# Nanobody design against a Coriobacteriia LuxR C-terminal-related transcriptional regulator

Target, possibly a single domain of the regulator: MPVKSSATNHVPEAAEGPAPGAAPSVDDAAIDPEAHLADFAGRFSLTPRETEVLAAATADERPLKHVAADMGISLRVLQRHLTSLYQKTGTQSRVGLTKLFWE

Starting nanobody (VHH, 120 residues): QVQLQESGGGLVQAGGSLRLSCAASGSDGLSLSMGWYRQAPGKQRELLASISIGGRIRYADSVKDRFTISRDNAKNTVYLQINSLKPEDTAVYYCNSRRLGRSGVLESYWGQGTQVTVSS

Here is the predicted structure of the unmutated complex.
Amino acid sequence: MPVKSSATNHVPEAAEGPAPGAAPSVDDAAIDPEAHLADFAGRFSLTPRETEVLAAATADERPLKHVAADMGISLRVLQRHLTSLYQKTGTQSRVGLTKLFWE
Amino acid sequence: QVQLQESGGGLVQAGGSLRLSCAASGSDGLSLSMGWYRQAPGKQRELLASISIGGRIRYADSVKDRFTISRDNAKNTVYLQINSLKPEDTAVYYCNSRRLGRSGVLESYWGQGTQVTVSS
């Protein structure tokens, strides 16, 4: 039973950036944020929950208490996931993790 | 496995507003983003707005001042508030979810679409 079409629907043609022929955004025209997150998660063998924490903790500079609240978890649970992220990525802080994610 | 259900479309007078909803059901994979697209007859499908799992939001320049995307994580639902509607906004509006499956493959899922018709 061939299940081949899912990959072709994965890449909406211009959906993640300016249409071809439009002036591209200088800062993000070549970047696919979902693919970047997926690749990083694969590179460090992140669980789905660790992937979610990574995305939330590196999205901006909200205090971690607010990040946890927005995710519907306690700060203690968030910090446990961050500790796992630090161990898996070889980083030691949210700042270090963020720098690695965006390098 | 994953189904996206759009609602909130309909017929509205120019200058009016609608709130579109997209509820995701099923547990296959991790949704890395959800977004809204539209396709008018004879035109290519275009991205309007997306919101990432981490909370980052992107808008197409053409709708940035009139459309607002938001999300309710508890309900796995994303919304598109569409204001100051014009006849040229008439289109089928589609929800999209980009998801990371258990095998690590990034996939896109689409809803069935909801029609928005703006009368003058």
């Amino acid at each position: 039973m061939p299940v081949k079409s899912s990959a072709t629907n994965h890449v909406p043609e211009a959906a993640e950036g300016p249409a071809p022929g439009a002036a591209p955004s200088v800062d993000d025209a070549a970047i696919d944020p979902e693919a970047h997150l997926a690749d990083f998660a694969g590179r460090f063998s992140l669980t789905p929950r660790e992937t979610e924490v990574l995305a939330a903790a590196t999205a901006d500079e909200r205090p971690l208490k607010h990040v946890a609240a927005d995710m519907g978890i306690s700060l203690r649970v968030l910090q446990r996931h961050l500790t796992s992220l630090y161990q898996k990525t070889g980083t030691q802080s949210r700042v270090g993790l963020t720098k690695l994610f965006w390098e | 496995q994953v189904q996206l259900q759009e609602s909130g479309g309909g017929l509205v007078q120019a200058g009016g507003s609608l709130r579109l909803s997209c509820a995701a059901s099923g547990s296959d994979g991790l949704s890395l983003s959800m977004g809204w697209y539209r396709q008018a007859p004879g035109k290519q499908r275009e991205l309007l707005a997306s919101i990432s799992i981490g909370g980052r939001i992107r808008y197409a320049d053409s709708v940035k001042d009139r459309f607002t995307i938001s999300r309710d994580n508890a309900k796995n639902t994303v919304y598109l508030q569409i204001n100051s509607l014009k006849p040229e906004d008439t289109a089928v509006y589609y929800c999209n979810s980009r998801r990371l499956g258990r095998s690590g493959v990034l996939e896109s899922y689409w809803g069935q679409g909801t029609q928005v018709t703006v009368s003058s």

The starting site was a mostly helical surface, acidic at target D32, E34 and E52 and otherwise largely nonpolar. In the nanobody's CDR1, L30 lay against target P48 and T51, L32 against E34 and L37, and S33 hydrogen-bonded to E34. In CDR2, I53 met target E52 and R56 met A59. In CDR3, R98 formed salt bridges with target D32 and E34, L100 covered A38, and L106 touched E34 and A35.

All structures and binding effects here are predictions; none of these nanobodies was made or tested. Each step mutated the parent, meaning the best design so far, and was compared with it. Mutations always refer to the nanobody, and numbering is sequential along each chain.

## Step 1: G29D/S103D

G29D/S103D ranked better than the starting design and became the parent. Neither position, in CDR1 and CDR3 respectively, held a stable target contact before or after, so direct contacts do not explain the gain. The pose shifted, however, and nanobody R58 now formed a salt bridge with target E34.

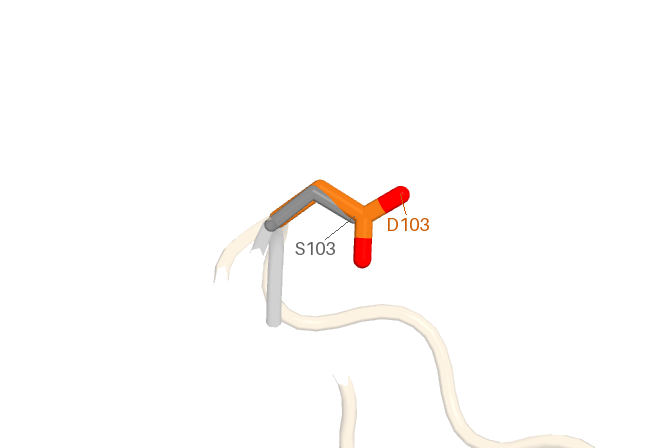
S103D with the old binder laid onto the new pose and no target residue near enough to draw; close-ups show old side chains in gray, new ones in orange and target residues in blue. Dashes in these pictures mark polar contacts in a single prediction; a bond that most other predictions lack is treated as absent in the text.

## Step 2: D29G/R99D

D29G/R99D was predicted to impair binding severely. Neither D29 nor CDR3's R99 had a lasting target contact, yet the variant could not be placed reliably. Reversing a charge beside R98 may have disfavored the approach to an acidic surface, but the return to glycine at 29 could also have mattered.

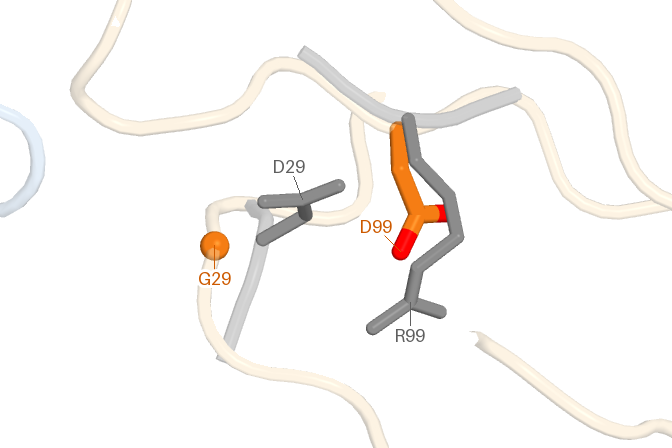
D29G/R99D laid onto the parent's pose, with no target residue near enough to draw.

## Step 3: I53A/R56Q

With I53A/R56Q, the modelled interface deteriorated sharply. In the parent's CDR2, I53 rested on target E52, while R56 hydrogen-bonded to the backbone of target A59 and lay against A59 and W102. Alanine offers less packing surface, and glutamine is shorter than arginine and uncharged. No dependable pose remained to show which loss mattered.

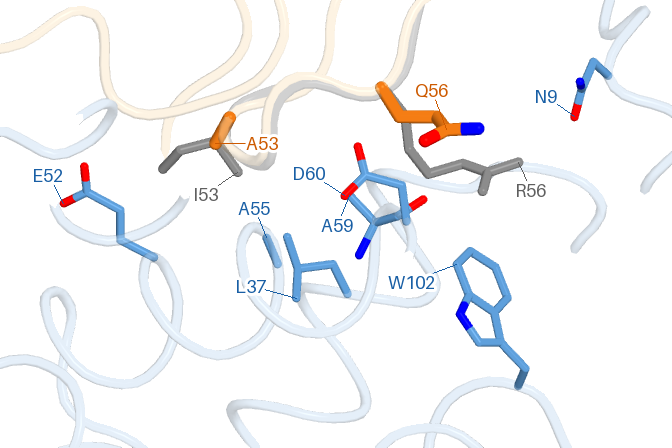
I53A/R56Q laid onto the parent's pose, near target E52, A55, A59 and W102.

## Step 4: L32D/R58L

L32D/R58L ranked far worse, and its placement was uncertain. Nanobody L32 had nestled against target E34, L37 and A38, where aspartate would bring a negative charge to nonpolar side chains and another acid. Leucine at CDR2 position 58 could not replace arginine's salt bridge to E34. Either change could account for the drop.

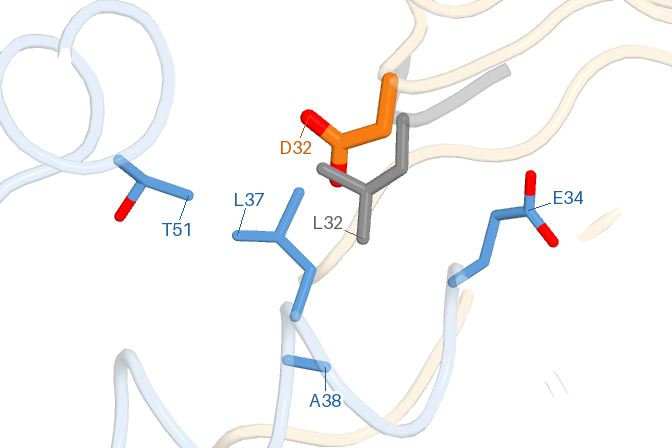
L32D laid onto the parent's pose, with target E34, L37, A38 and T51.

## Step 5: L32S/R98K

The L32S/R98K variant was much less likely to bind, by the model, and had no well-defined pose. Serine probably left the patch around target L37 uncovered. Lysine kept the charge at 98, but lacks the broad guanidinium group that suits arginine to bridging target D32 and E34.

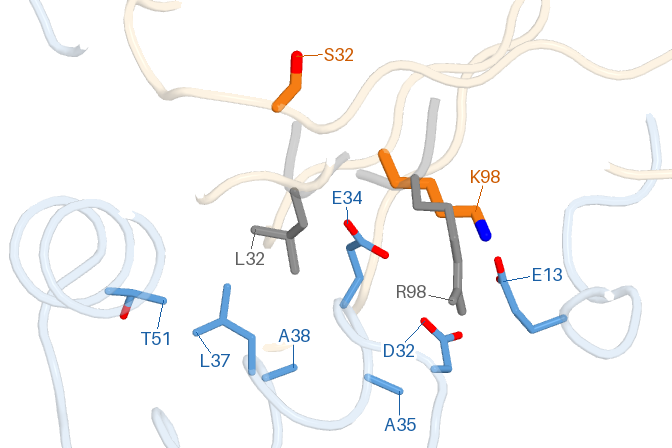
L32S/R98K, with target D32, E34, A35, L37 and A38.

## Step 6: R58A/S108T

R58A/S108T was expected to hurt binding badly, and left the docking unresolved. Alanine removed the group that paired with target E34, whereas threonine was a modest change at a CDR3 position without a regular target contact. The lost salt bridge is the likelier cause, though it was not isolated.

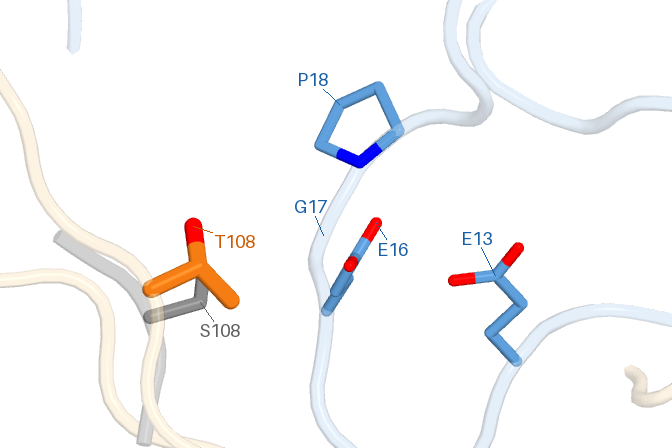
S108T, with target E13, E16, G17 and P18.

## Step 7: D103G/L106F

D103G/L106F fell far below the parent in rank, with no trustworthy pose. Nanobody L106 had fitted against target E34 and A35, where a rigid aromatic ring may be too bulky. D103 had no persistent contact, but glycine could have loosened CDR3.

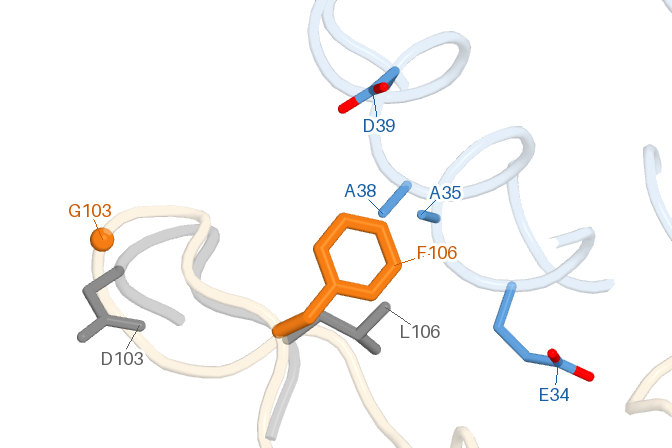
D103G/L106F laid onto the parent's pose, near target E34, A35, A38 and D39.

## Step 8: S33D/G54E

Binding was predicted to suffer greatly from S33D/G54E, and no clear complex emerged. Nanobody S33 had hydrogen-bonded to target E34, which aspartate would probably repel. G54 in CDR2 had made a backbone hydrogen bond to target R62, and a long, charged side chain there may have crowded the nearby helix.

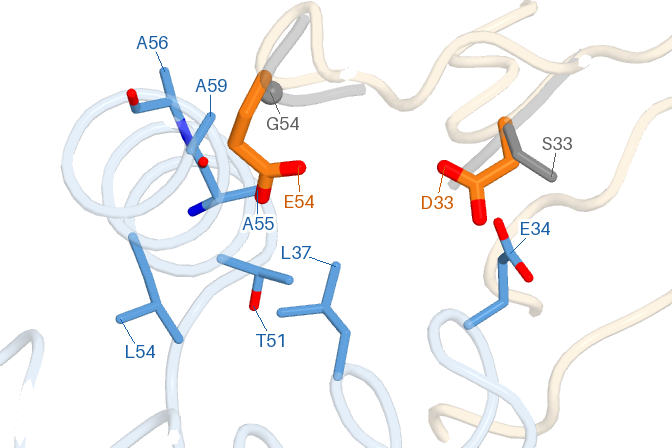
S33D/G54E laid onto the parent's pose, near target E34, A55, A56 and A59.

## Step 9: S33L/S108A

The modelled interface became much poorer with S33L/S108A, leaving the nanobody's position in doubt. Leucine replaced the small hydroxyl-bearing side chain beside target E34 with nonpolar bulk. Because S108 had no consistent target contact, crowding at 33 is the more obvious suspect.

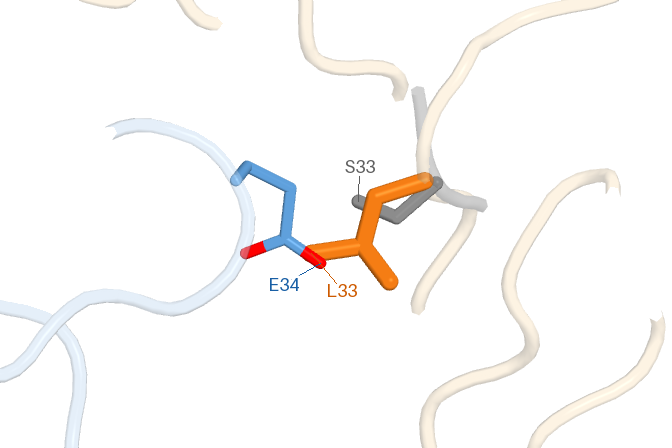
S33L laid onto the parent's pose, beside target E34.

## Step 10: L30F/G54Q

L30F/G54Q ranked much worse and yielded no reliable complex. Nanobody L30 had lain against target P48 and T51, and phenylalanine kept its hydrophobic character but changed its shape. Glutamine at 54 is uncharged yet about as long as glutamate, so lack of room could explain both results there.

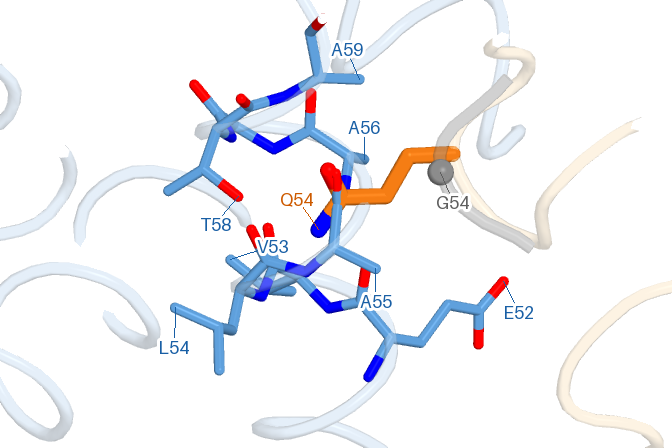
G54Q laid onto the parent's pose, along target residues E52 to A59.

## Step 11: S33R/R58E

By the model, S33R/R58E made binding far less likely. Glutamate at 58 turned an attraction to target E34 into a probable repulsion. Arginine at 33 might in principle have paired with E34 instead, but it is much larger than serine, and no convincing pose supported that exchange.

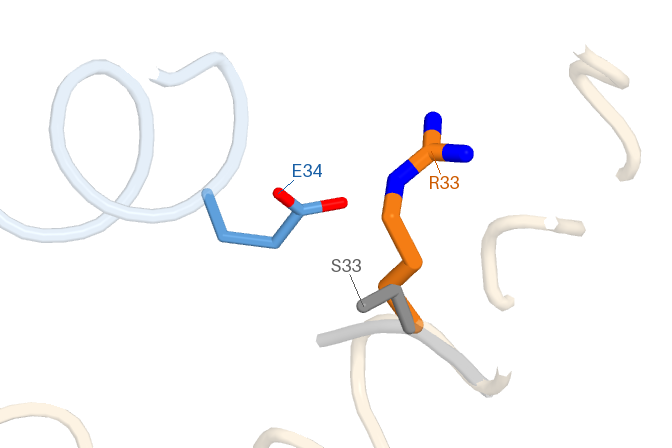
S33R laid onto the parent's pose, beside target E34.

## Step 12: L30M/R98H

L30M/R98H was expected to hurt considerably, and the binding mode became uncertain. Histidine is shorter than arginine and mostly neutral, making it a poor partner for target D32 and E34. Methionine was the milder change, although its flexible chain might cover target P48 and T51 less well than leucine.

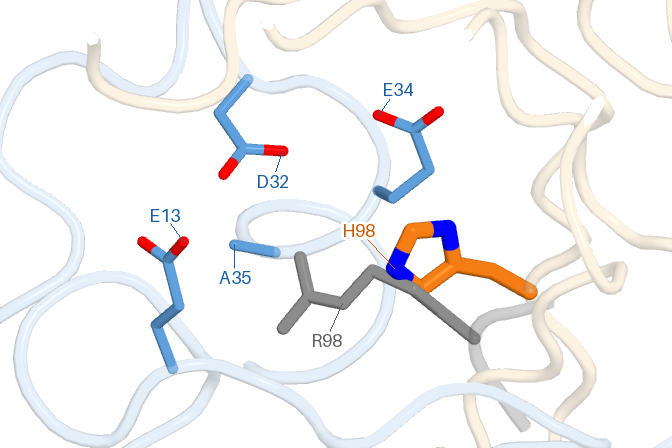
R98H, with target E13, D32, E34 and A35.

## Step 13: R56K/R98K

R56K/R98K ranked far behind the parent and could not be docked with confidence. Both positions stayed positive, so charge alone did not preserve the contacts of R56 with target A59 and W102, or of R98 with target D32 and E34. R98K also appeared in step 5, which points toward 98 without proving it responsible.

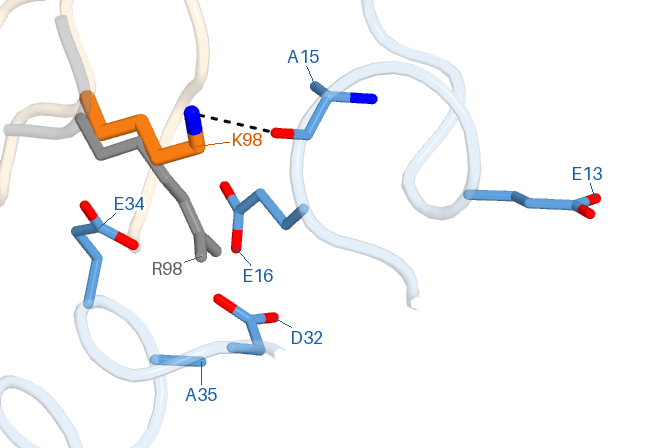
R98K, with target E13, E16, D32 and E34.

## Step 14: S33Y/G54W

A steep deterioration of the modelled interface followed S33Y/G54W, with no settled pose. Large rings replaced small residues that had hydrogen-bonded to target E34 and, through the backbone, R62. Steric crowding would fit this and the earlier substitutions at both positions.

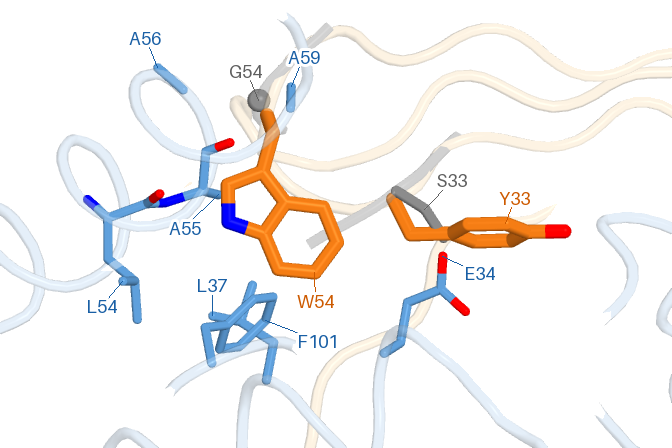
S33Y/G54W laid onto the parent's pose, near target E34, L37, A55 and A59.

## Step 15: G54P/R98S

G54P/R98S was predicted to weaken binding drastically, and its pose was unreliable. Serine has neither the reach nor the charge for salt bridges to target D32 and E34. Proline restricts the backbone and lacks an amide hydrogen, so it may have disturbed the CDR2 turn that bonded to target R62.

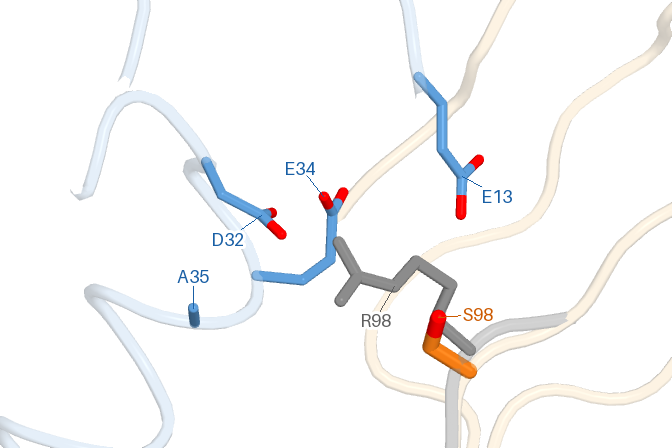
R98S laid onto the parent's pose, with target E13, D32, E34 and A35.

## Step 16: G104Y/S108D

G104Y/S108D was predicted to improve binding and replaced the step 1 design as parent. G104 in CDR3 had no sustained target contact, but tyrosine lay against target A41, G42 and S45 and hydrogen-bonded to the backbone of L46. Such small residues leave room for a ring to approach the main chain.

D108, like the serine before it, stayed without a stable contact, so the tyrosine is the likelier source of the gain, though it was not tried alone. The pose shifted, and nanobody S33 lost its hydrogen bond to target E34.

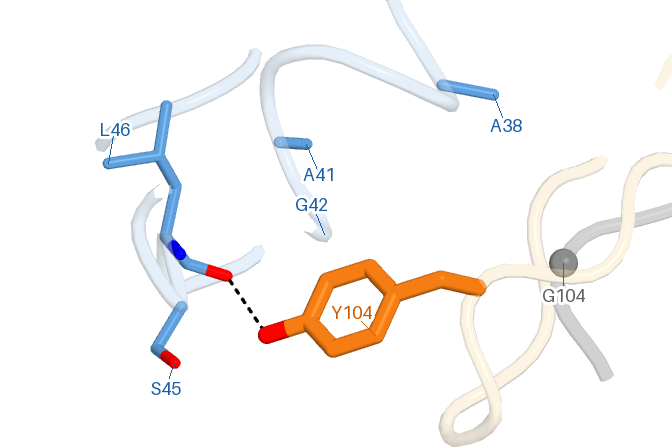
G104Y, with target A38, A41, G42, S45 and L46.

## Step 17: G54S/R56M

G54S/R56M ranked better, and both mutations were kept. In the step 16 parent, G54 only grazed target A55, A56, A59 and R62, and R56 only brushed W102, so CDR2 had little to lose at these positions. After another shift in pose, S54 sat against target A55, while M56 had no lasting contact.

Serine may fit where longer or more rigid residues did not, although those were tried on a different parent. The contributions of the two mutations cannot be separated.

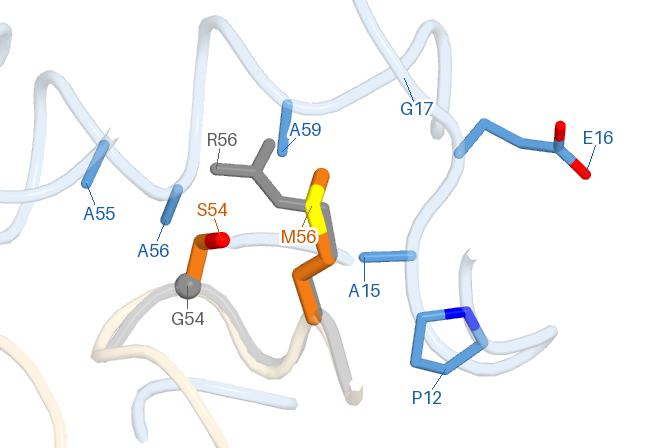
G54S/R56M with the old binder laid onto the new pose, near target A55, A56 and A59.

## The final design

The best design came from step 17 and carried G29D/G54S/R56M/S103D/G104Y/S108D. It ranked far better than the start, and its interface was predicted with confidence.

Final sequence: QVQLQESGGGLVQAGGSLRLSCAASGSDDLSLSMGWYRQAPGKQRELLASISISGMIRYADSVKDRFTISRDNAKNTVYLQINSLKPEDTAVYYCNSRRLGRDYVLEDYWGQGTQVTVSS

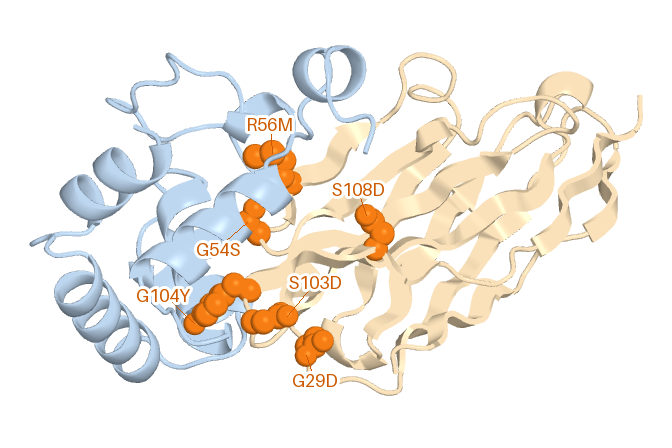
The final complex, with the target in pale blue, the nanobody in pale orange and side chains that differ from the start as orange spheres.

## What this target wants from a binder

The predictions favor arginines at nanobody positions 58 and 98, with R58 pairing with target E34 and R98 with both D32 and E34. Around these they favor aliphatic packing: L30 on target P48 and T51, L32 on E34, L37 and A38, I53 on E52, L100 on A38, and L106 on E34, A35 and A38.

Small side chains suit nanobody positions 33 and 54, against target E34 and A55 respectively. Tyrosine at 104 extends the interface over target A41, G42 and S45 to the L46 backbone. Neither arginine at 56 nor the S33 hydrogen bond was needed in the final pose, and the aspartates at 29, 103 and 108 had no evident contact role.

The predictions argue against replacing R58 or R98 (even with lysine at 98), placing acids near target E34, making L32 polar, adding bulk at 33, 54 or 106, and putting proline at 54. Since every step changed two residues, these preferences are inferred from pairs of mutations.